Side-chain swaps in a minibinder against a Bacteroidota nuclease domain protein

The target is a Phage-Barnase-EndoU-ColicinE5/D-RelE like nuclease 3 domain-containing protein from Bacteroidota.

Target sequence: MKRKCKKIISTKDGTRAIYIDDENSAEILEYINRDDRHKKKFKFITDLILGKFKNTDLYDKEDIDDSCKDVTVMKFFKGQENDRIYCKEVKSDKGVFVVVAGILHTRKKSQKNSSKEKSLITKLGKYDYEV

Starting minibinder sequence: MSKKEAKKLAKLALKAAKKAGKKDEGKYSKPVRDAIFFMYLSNNLDFLAETIQKLSKKDFKELKDFVNEYQ

Structure prediction before any mutation:
């Protein structure tokens, strides 16, 4: 059974898009809209993704093993709250590059992945999204 | 409200958000300000229509006021 997600942003040429996980969307949307600081950070990160800009302080791979090759992370407020939105990169049948915002994890206490973070990353790595 | 009606309003609200730019709409409730942010951020009318359909009657009226202000 394919896991559901919905498109929220795409480039004008349709080659890249941001989706959000359906089951987790309420929690992720609430986080993004918490205040202007969160809204601006999310907009900046998604602009980087859609524009093909590299900035590993904000968006990076989180492929802790072979089962998680397509897992990435949006990093919020490094050195402060250090909140994470774990994502999955998916290429659609039409060749669209899709990033699915999948799982919110707030208040990460260290830069090293604990068993909790590894569990979330592995869980997301197993999701098979219908894009 | 129907999905079709919500899409019509989403088109108008997207236009209004473009005219308003990034201005803070401090006179509106948080659900309405959040919806306006997504209209500024997103170009997906289905997503925006669903956002509108979830608004309370009070918040929906505020969104319509926003749209009318920036016609």
């Amino acid at each position: 059974m394919k896991r559901k997600c919905k498109k929220i942003i795409s480039t004008k040429d349709g080659t890249r898009a941001i989706y959000i996980d359906d089951e987790n969307s309420a929690e992720i949307l609430e986080y993004i809209n918490r205040d202007d600081r969160h809204k601006k950070k999310f907009k900046f990160i998604t602009d980087l993704i859609l524009g093909k800009f590299k900035n590993t302080d904000l968006y990076d791979k989180e492929d802790i093993d072979d089962s998680c090759k397509d897992v990435t992370v949006m990093k919020f407020f490094k050195g402060q709250e250090n909140d994470r939105i774990y994502c999955k990169e998916v290429k659609s049948d039409k060749g669209v590059f899709v990033v699915v915002a999948g799982i919110l994890h707030t208040r990460k206490k260290s830069q090293k992945n604990s068993s909790k973070e590894k569990s979330l990353i592995t869980k997301l790595g197993k999701y098979d999204y219908e894009v | 409200m129907s999905k079709k009606e919500a899409k019509k309003l989403a088109k108008l609200a997207l236009k209004a958000a473009k005219k308003a730019g990034k201005k803070d709409e401090g006179k509106y409730s948080k659900p309405v300000r959040d919806a306006i942010f997504f209209m500024y951020l997103s170009n997906n009318l289905d997503f925006l229509a669903e956002t509108i359909q979830k608004l309370s009657k009070k918040d929906f009226k505020e969104l319509k006021d926003f749209v009318n202000e920036y016609q």

All structures and all effects of sequence changes described here are computed predictions, not measurements.

The first mutant carries D34K in the binder's second helix. With this swap in place, the binder is predicted to underperform the reference, meaning the best design so far, which for now is the starting sequence. The binder's Asp34 rests against the target's Asn33 and forms a salt bridge with its Lys39. With lysine there, no reliable bound arrangement emerges, plausibly because an attraction between opposite charges has become a repulsion.

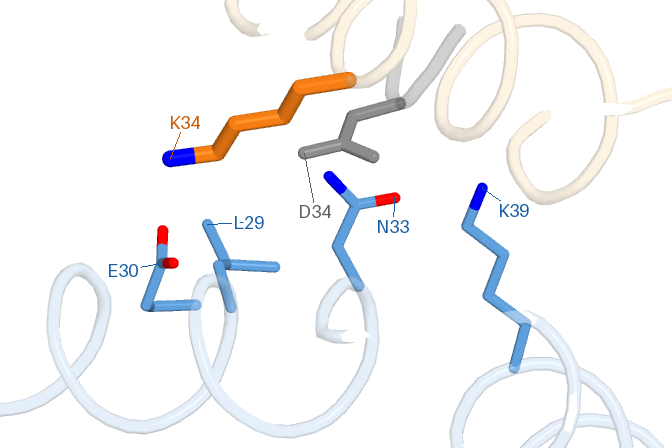
The D34K swap, with the old side chain in gray, the new one in orange, and target residues Leu29, Glu30, Asn33 and Lys39 in blue. These views use one predicted model apiece and draw its polar contacts as dashes; only those that persist from model to model count as bonds in the text.

Upon R33Y, one position earlier in the same helix, the complex is predicted to form less readily. The binder's Arg33 only grazes the target's Lys39, yet the tyrosine mutant cannot be placed on the target with confidence. So faint a contact does not explain the loss.

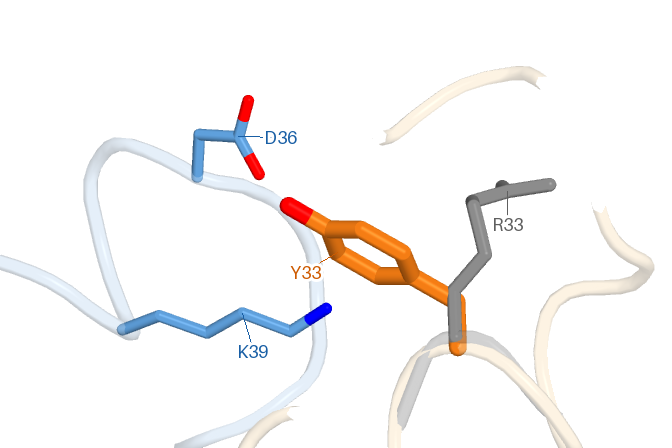
R33Y, laid onto the reference's pose, near target residues Asp36 and Lys39.

With D34F applied, binding is expected to be reduced. Phenylalanine offers a large nonpolar surface but has no charge to pair with the target's Lys39, and the mutant finds no dependable binding position. This suggests that losing the aspartate is costly even when no positive charge takes its place.

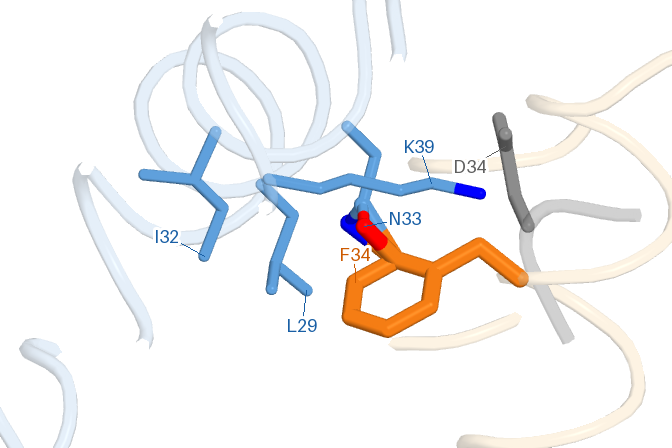
D34F beside target residues Leu29, Ile32, Asn33 and Lys39.

The next swap is D34R, and the predicted hold on the target is looser. Arginine is a versatile hydrogen bond donor, but like lysine it puts a long, positive side chain where Asp34 pairs with the target's Lys39. The binder's placement again becomes uncertain, so Asp34 stays.

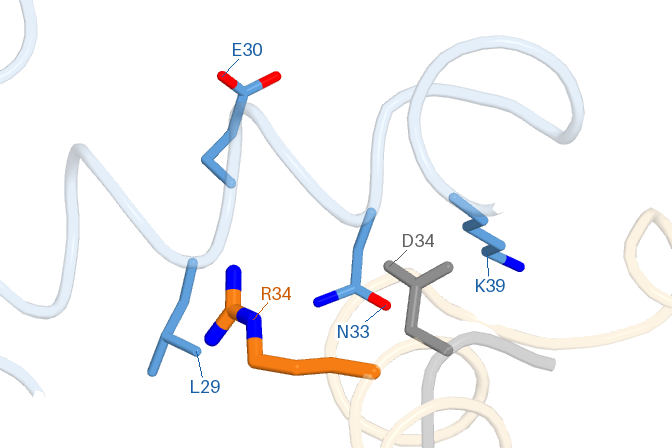
D34R with target residues Leu29, Glu30, Asn33 and Lys39.

With L41E at the end of the second helix, the modelled binder falls short of the reference. Its Leu41 normally nestles against the target's Ile9, on a strand, and Phe42 and Lys43, on a helix. The glutamate mutant has no well-defined way of docking. Although a lysine is nearby, the likely problem is the cost of stripping water from a charged group and pressing it against nonpolar side chains.

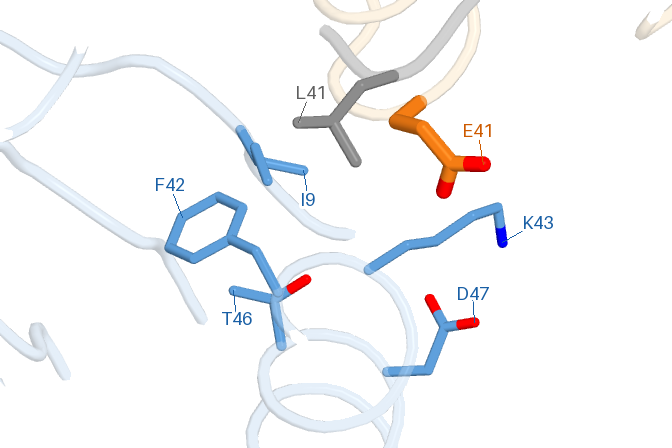
L41E, superimposed on the reference's pose, with target residues Ile9, Phe42, Lys43, Thr46 and Asp47.

Upon F47M, in the binder's third helix, the complex is expected to assemble less readily. Phe47 lies against the target's Lys6, Ile8 and Leu29, whereas the methionine version yields no trustworthy complex. Methionine is also hydrophobic, but its slim, flexible chain may cover this patch less well than a broad, rigid ring.

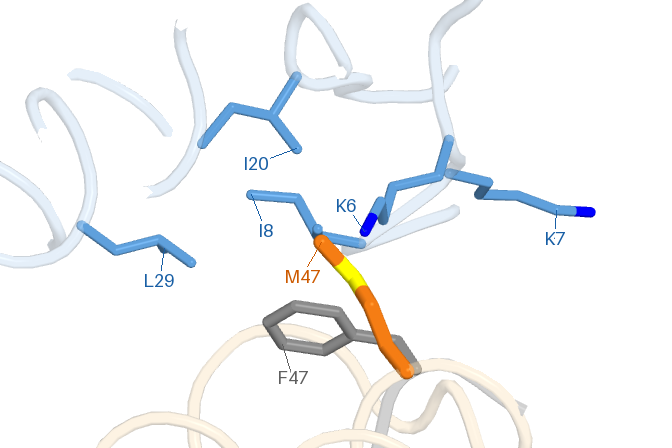
F47M, laid onto the reference's pose, with target residues Lys6, Lys7, Ile8, Ile20 and Leu29.

With F38D applied in the second helix, predicted binding is reduced. The binder's Phe38 leans on Leu29 and Asn33 of a target helix, and with aspartate there the bound position is unresolved. A short, charged side chain is probably a poor partner for the target's leucine.

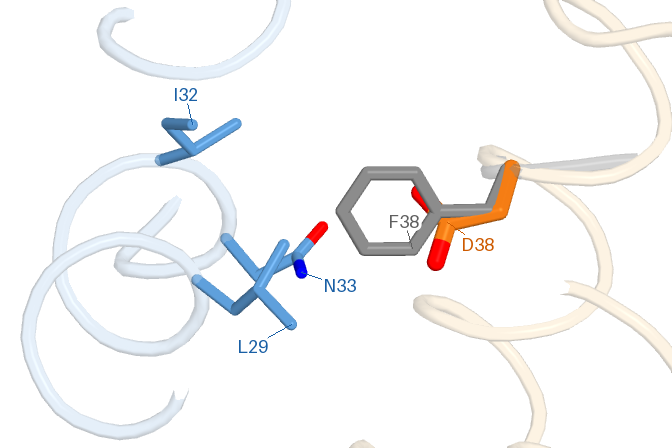
F38D, overlaid on the reference's pose, with target residues Leu29, Ile32 and Asn33.

The swap R33K leaves the computed hold neither tighter nor looser. Lysine skims the target's Lys39 just as arginine does, and elsewhere the binder's Phe47 loses contact with the target's Lys6 at no evident cost. Set beside R33Y, this hints that binder position 33 suits a flexible, positive side chain better than an aromatic one. The starting sequence remains the reference.

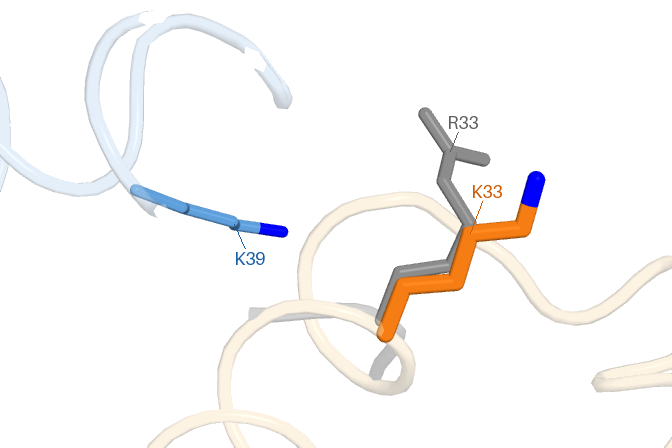
R33K next to the target's Lys39.

With N44D in the loop between the second and third helices, the binder is predicted to outbind the reference. Asn44 sits against Lys7 and Ile8 on the target's strand. Aspartate, almost identical in shape, keeps those contacts and adds a salt bridge to Lys7, while the binder's Phe38 picks up a contact with the target's Ile32. A complementary charge that needs no extra room is a plausible source of the gain. This mutant becomes the reference.

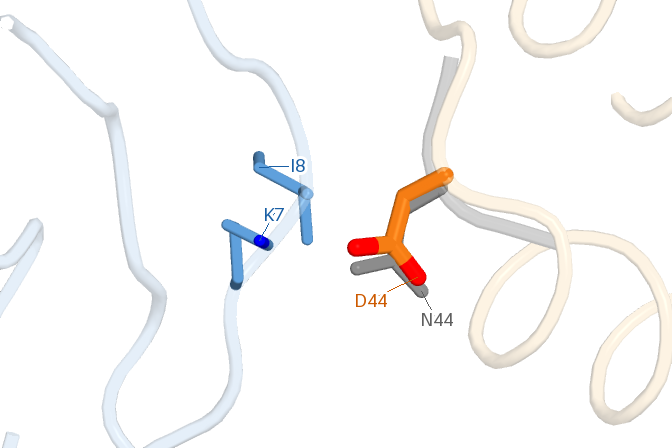
N44D alongside target residues Lys7 and Ile8.

Upon D34K, now made on top of N44D, the modelled complex forms far less readily. The swap again removes the aspartate that touches the target's Asn33 and pairs with its Lys39, and again no convincing bound arrangement remains. The added negative charge in the loop apparently cannot make up for a reversed charge at binder position 34.

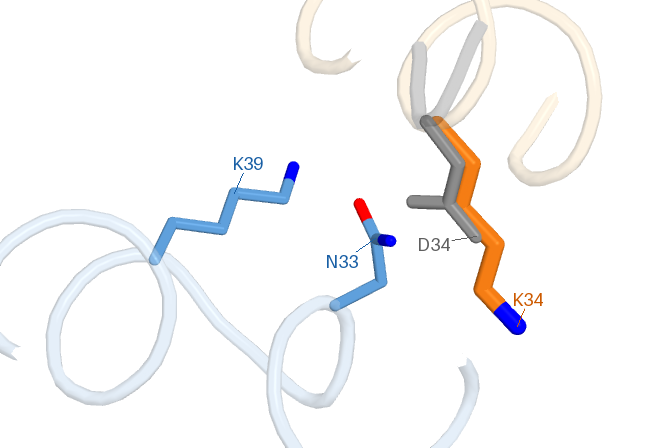
D34K in the N44D background, with target residues Asn33 and Lys39.

With L14I applied in the binder's first helix, predicted binding is greatly enhanced. Neither leucine nor isoleucine makes lasting contact with the target from this position. At the interface, the binder's Phe38 gains a contact with the target's Phe42 and gives up the one with Asn33. Isoleucine branches closer to the backbone and might adjust how the binder's helices fit together, but the contacts do not account for so large an effect. The reference now carries L14I and N44D.

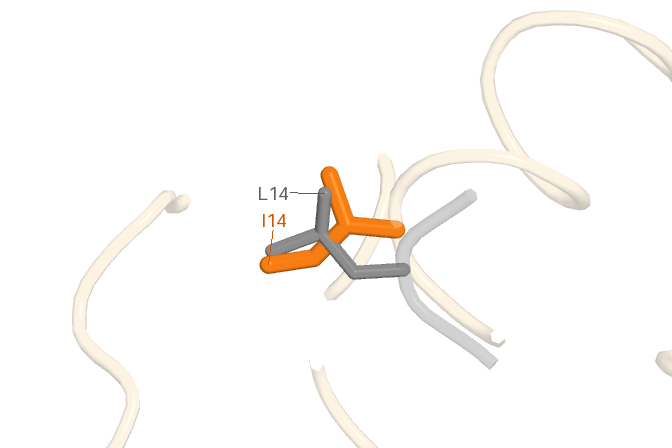
L14I, with no target residue close enough to be drawn.

The next swap is F38L, and the predicted hold is tighter. In the reference, Phe38 presses on the target's Leu29, Ile32 and Phe42, whereas the smaller leucine merely brushes Leu29, Ile32 and Asn33. Meanwhile, loop contacts seen in earlier designs return: the binder's Asn43 hydrogen bonds to the backbone of the target's Ser10, and its Asp44 settles against the target's Ile8. A smaller side chain may let the loop seat better, provided it stays nonpolar, as F38D suggests. F38L joins L14I and N44D in the reference.

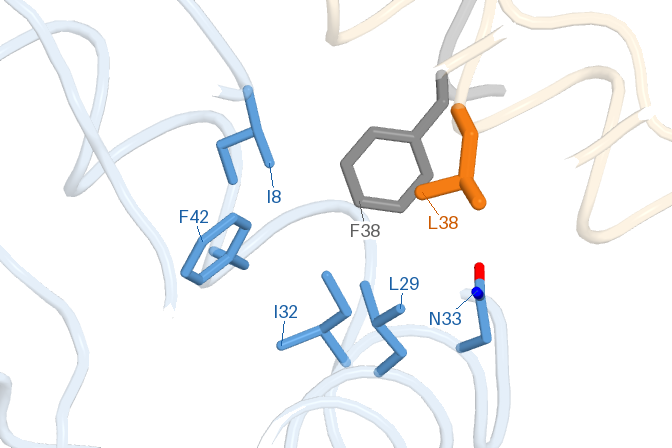
F38L among target residues Ile8, Leu29, Ile32, Asn33 and Phe42.

With F47L in place, the binder is predicted to fall far below the reference. The ring that spans the target's Lys6, Ile8 and Leu29 is gone, and the mutant has no clear position on the target. The same exchange of phenylalanine for leucine thus has opposite effects at binder positions 38 and 47. Together with F47M, this points to a need for the ring's size or flat shape at 47.

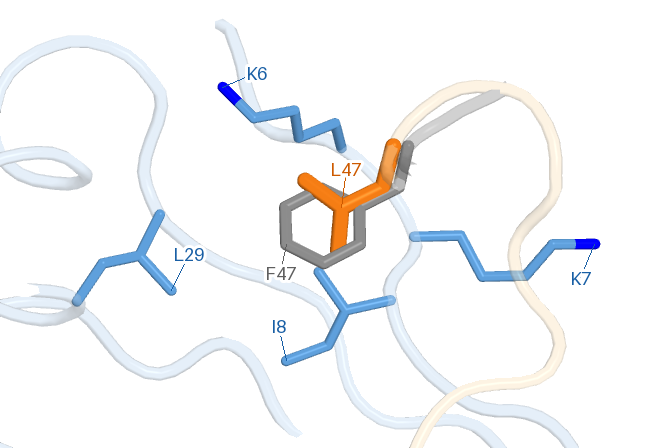
F47L, superimposed on the reference's pose, with target residues Lys6, Lys7, Ile8 and Leu29.

Upon D44A, the complex is computed to form less readily. Alanine still touches the target's Lys7 and Ile8, but the binder's Tyr40 loses its contact with the target's Lys43. The salt bridge from Asp44 is not a steady feature of the current reference, so its loss cannot simply be blamed. Still, aspartate has ranked above both asparagine and alanine, which fits a general attraction to this lysine-rich strand. Asp44 is kept.

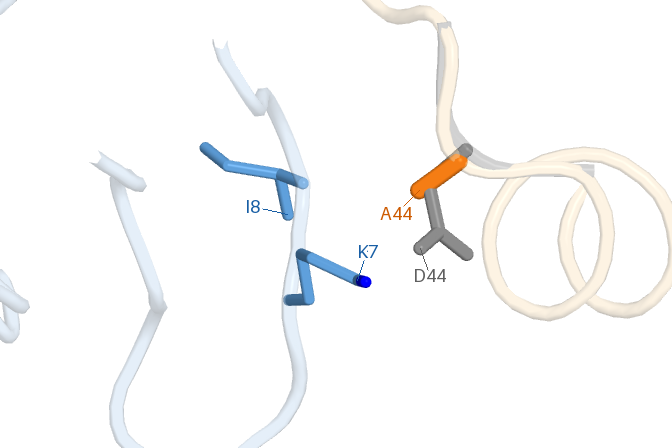
D44A beside target residues Lys7 and Ile8.

With D34Y applied, binding is expected to be sharply reduced. Tyrosine lies against the target's Leu29 and Asn33, and the binder's Phe37 gains contacts with the target's Ile32 and Asn33. However, the salt bridge to the target's Lys39 disappears, as does the hydrogen bond from the binder's Lys30 to the target backbone at Asn33. The extra packing seems a poor trade for these polar links.

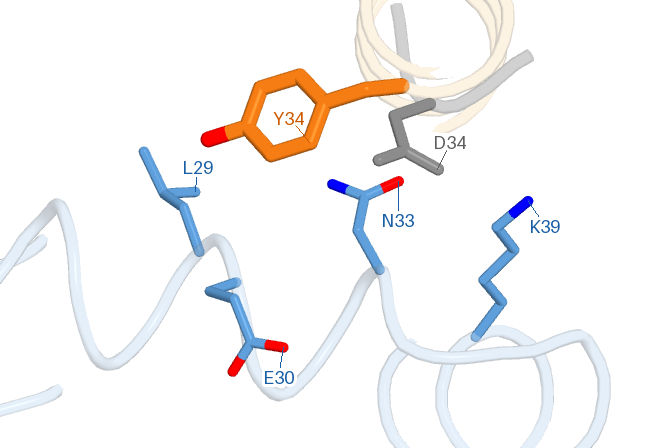
D34Y with target residues Leu29, Glu30, Asn33 and Lys39.

The swap L41Q makes the predicted hold much looser. Glutamine reaches the same target residues as leucine, namely Ile9, Phe42 and Lys43, and even adds a hydrogen bond to the target's Thr46. The contacts alone would not suggest a loss. As with L41E, the likely reason is that a polar group sits poorly against a largely nonpolar surface.

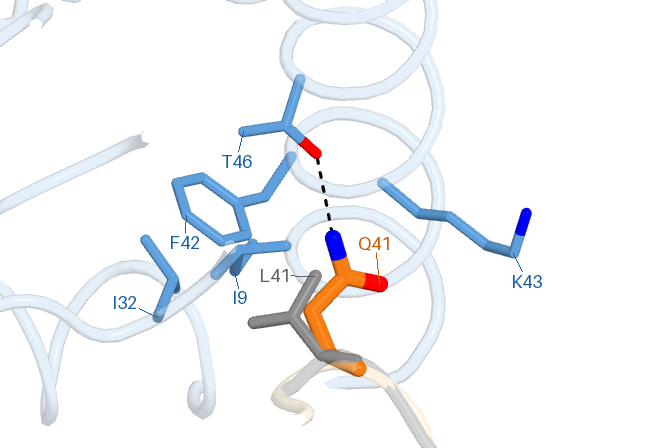
L41Q among target residues Ile9, Ile32, Phe42, Lys43 and Thr46.

The best design overall combines L14I, F38L and N44D, and its predicted binding ranks far above that of the start.

Its sequence is: MSKKEAKKLAKLAIKAAKKAGKKDEGKYSKPVRDAIFLMYLSNDLDFLAETIQKLSKKDFKELKDFVNEYQ

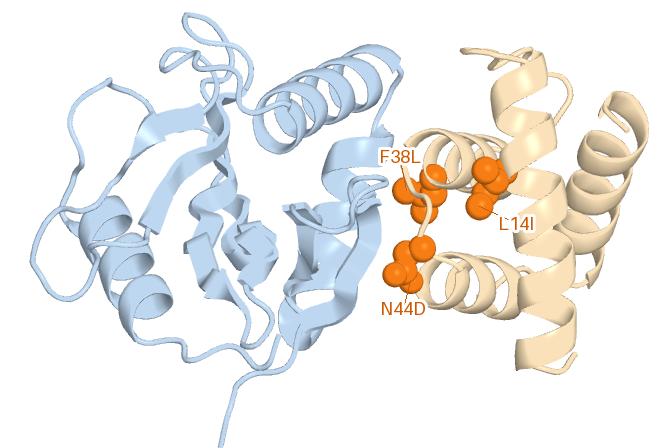
The whole final complex, with the target in pale blue, the binder in pale orange, and the side chains changed by L14I, F38L and N44D as orange spheres.

Against this target, the predictions favor a nonpolar center flanked by negative charges. The center rests on the binder's Leu41, against the target's Ile9, Phe42 and Lys43, and on the binder's Phe47, against the target's Lys6, Ile8 and Leu29. Position 41 appears to need a hydrophobic side chain, and position 47 does better with its aromatic ring than with methionine or leucine. On the flanks, aspartate is favored at binder position 34, paired with the target's Lys39, and at 44, next to the target's Lys7.

Supporting contacts come from positions that were not varied. The binder's Lys30, Ser42 and Asn43 hydrogen bond to the target backbone at Asn33, Ile8 and Ser10, respectively. Its Phe37 lies along the target's Lys39 and Lys43, and its Tyr40 also meets Lys43.

Elsewhere in the binder, the predictions prefer leucine to phenylalanine at 38 and isoleucine to leucine at 14, away from the interface, and they accept either arginine or lysine at 33. They disfavor positive or aromatic side chains at 34, polar or charged ones at 41, aspartate at 38, tyrosine at 33 and alanine at 44.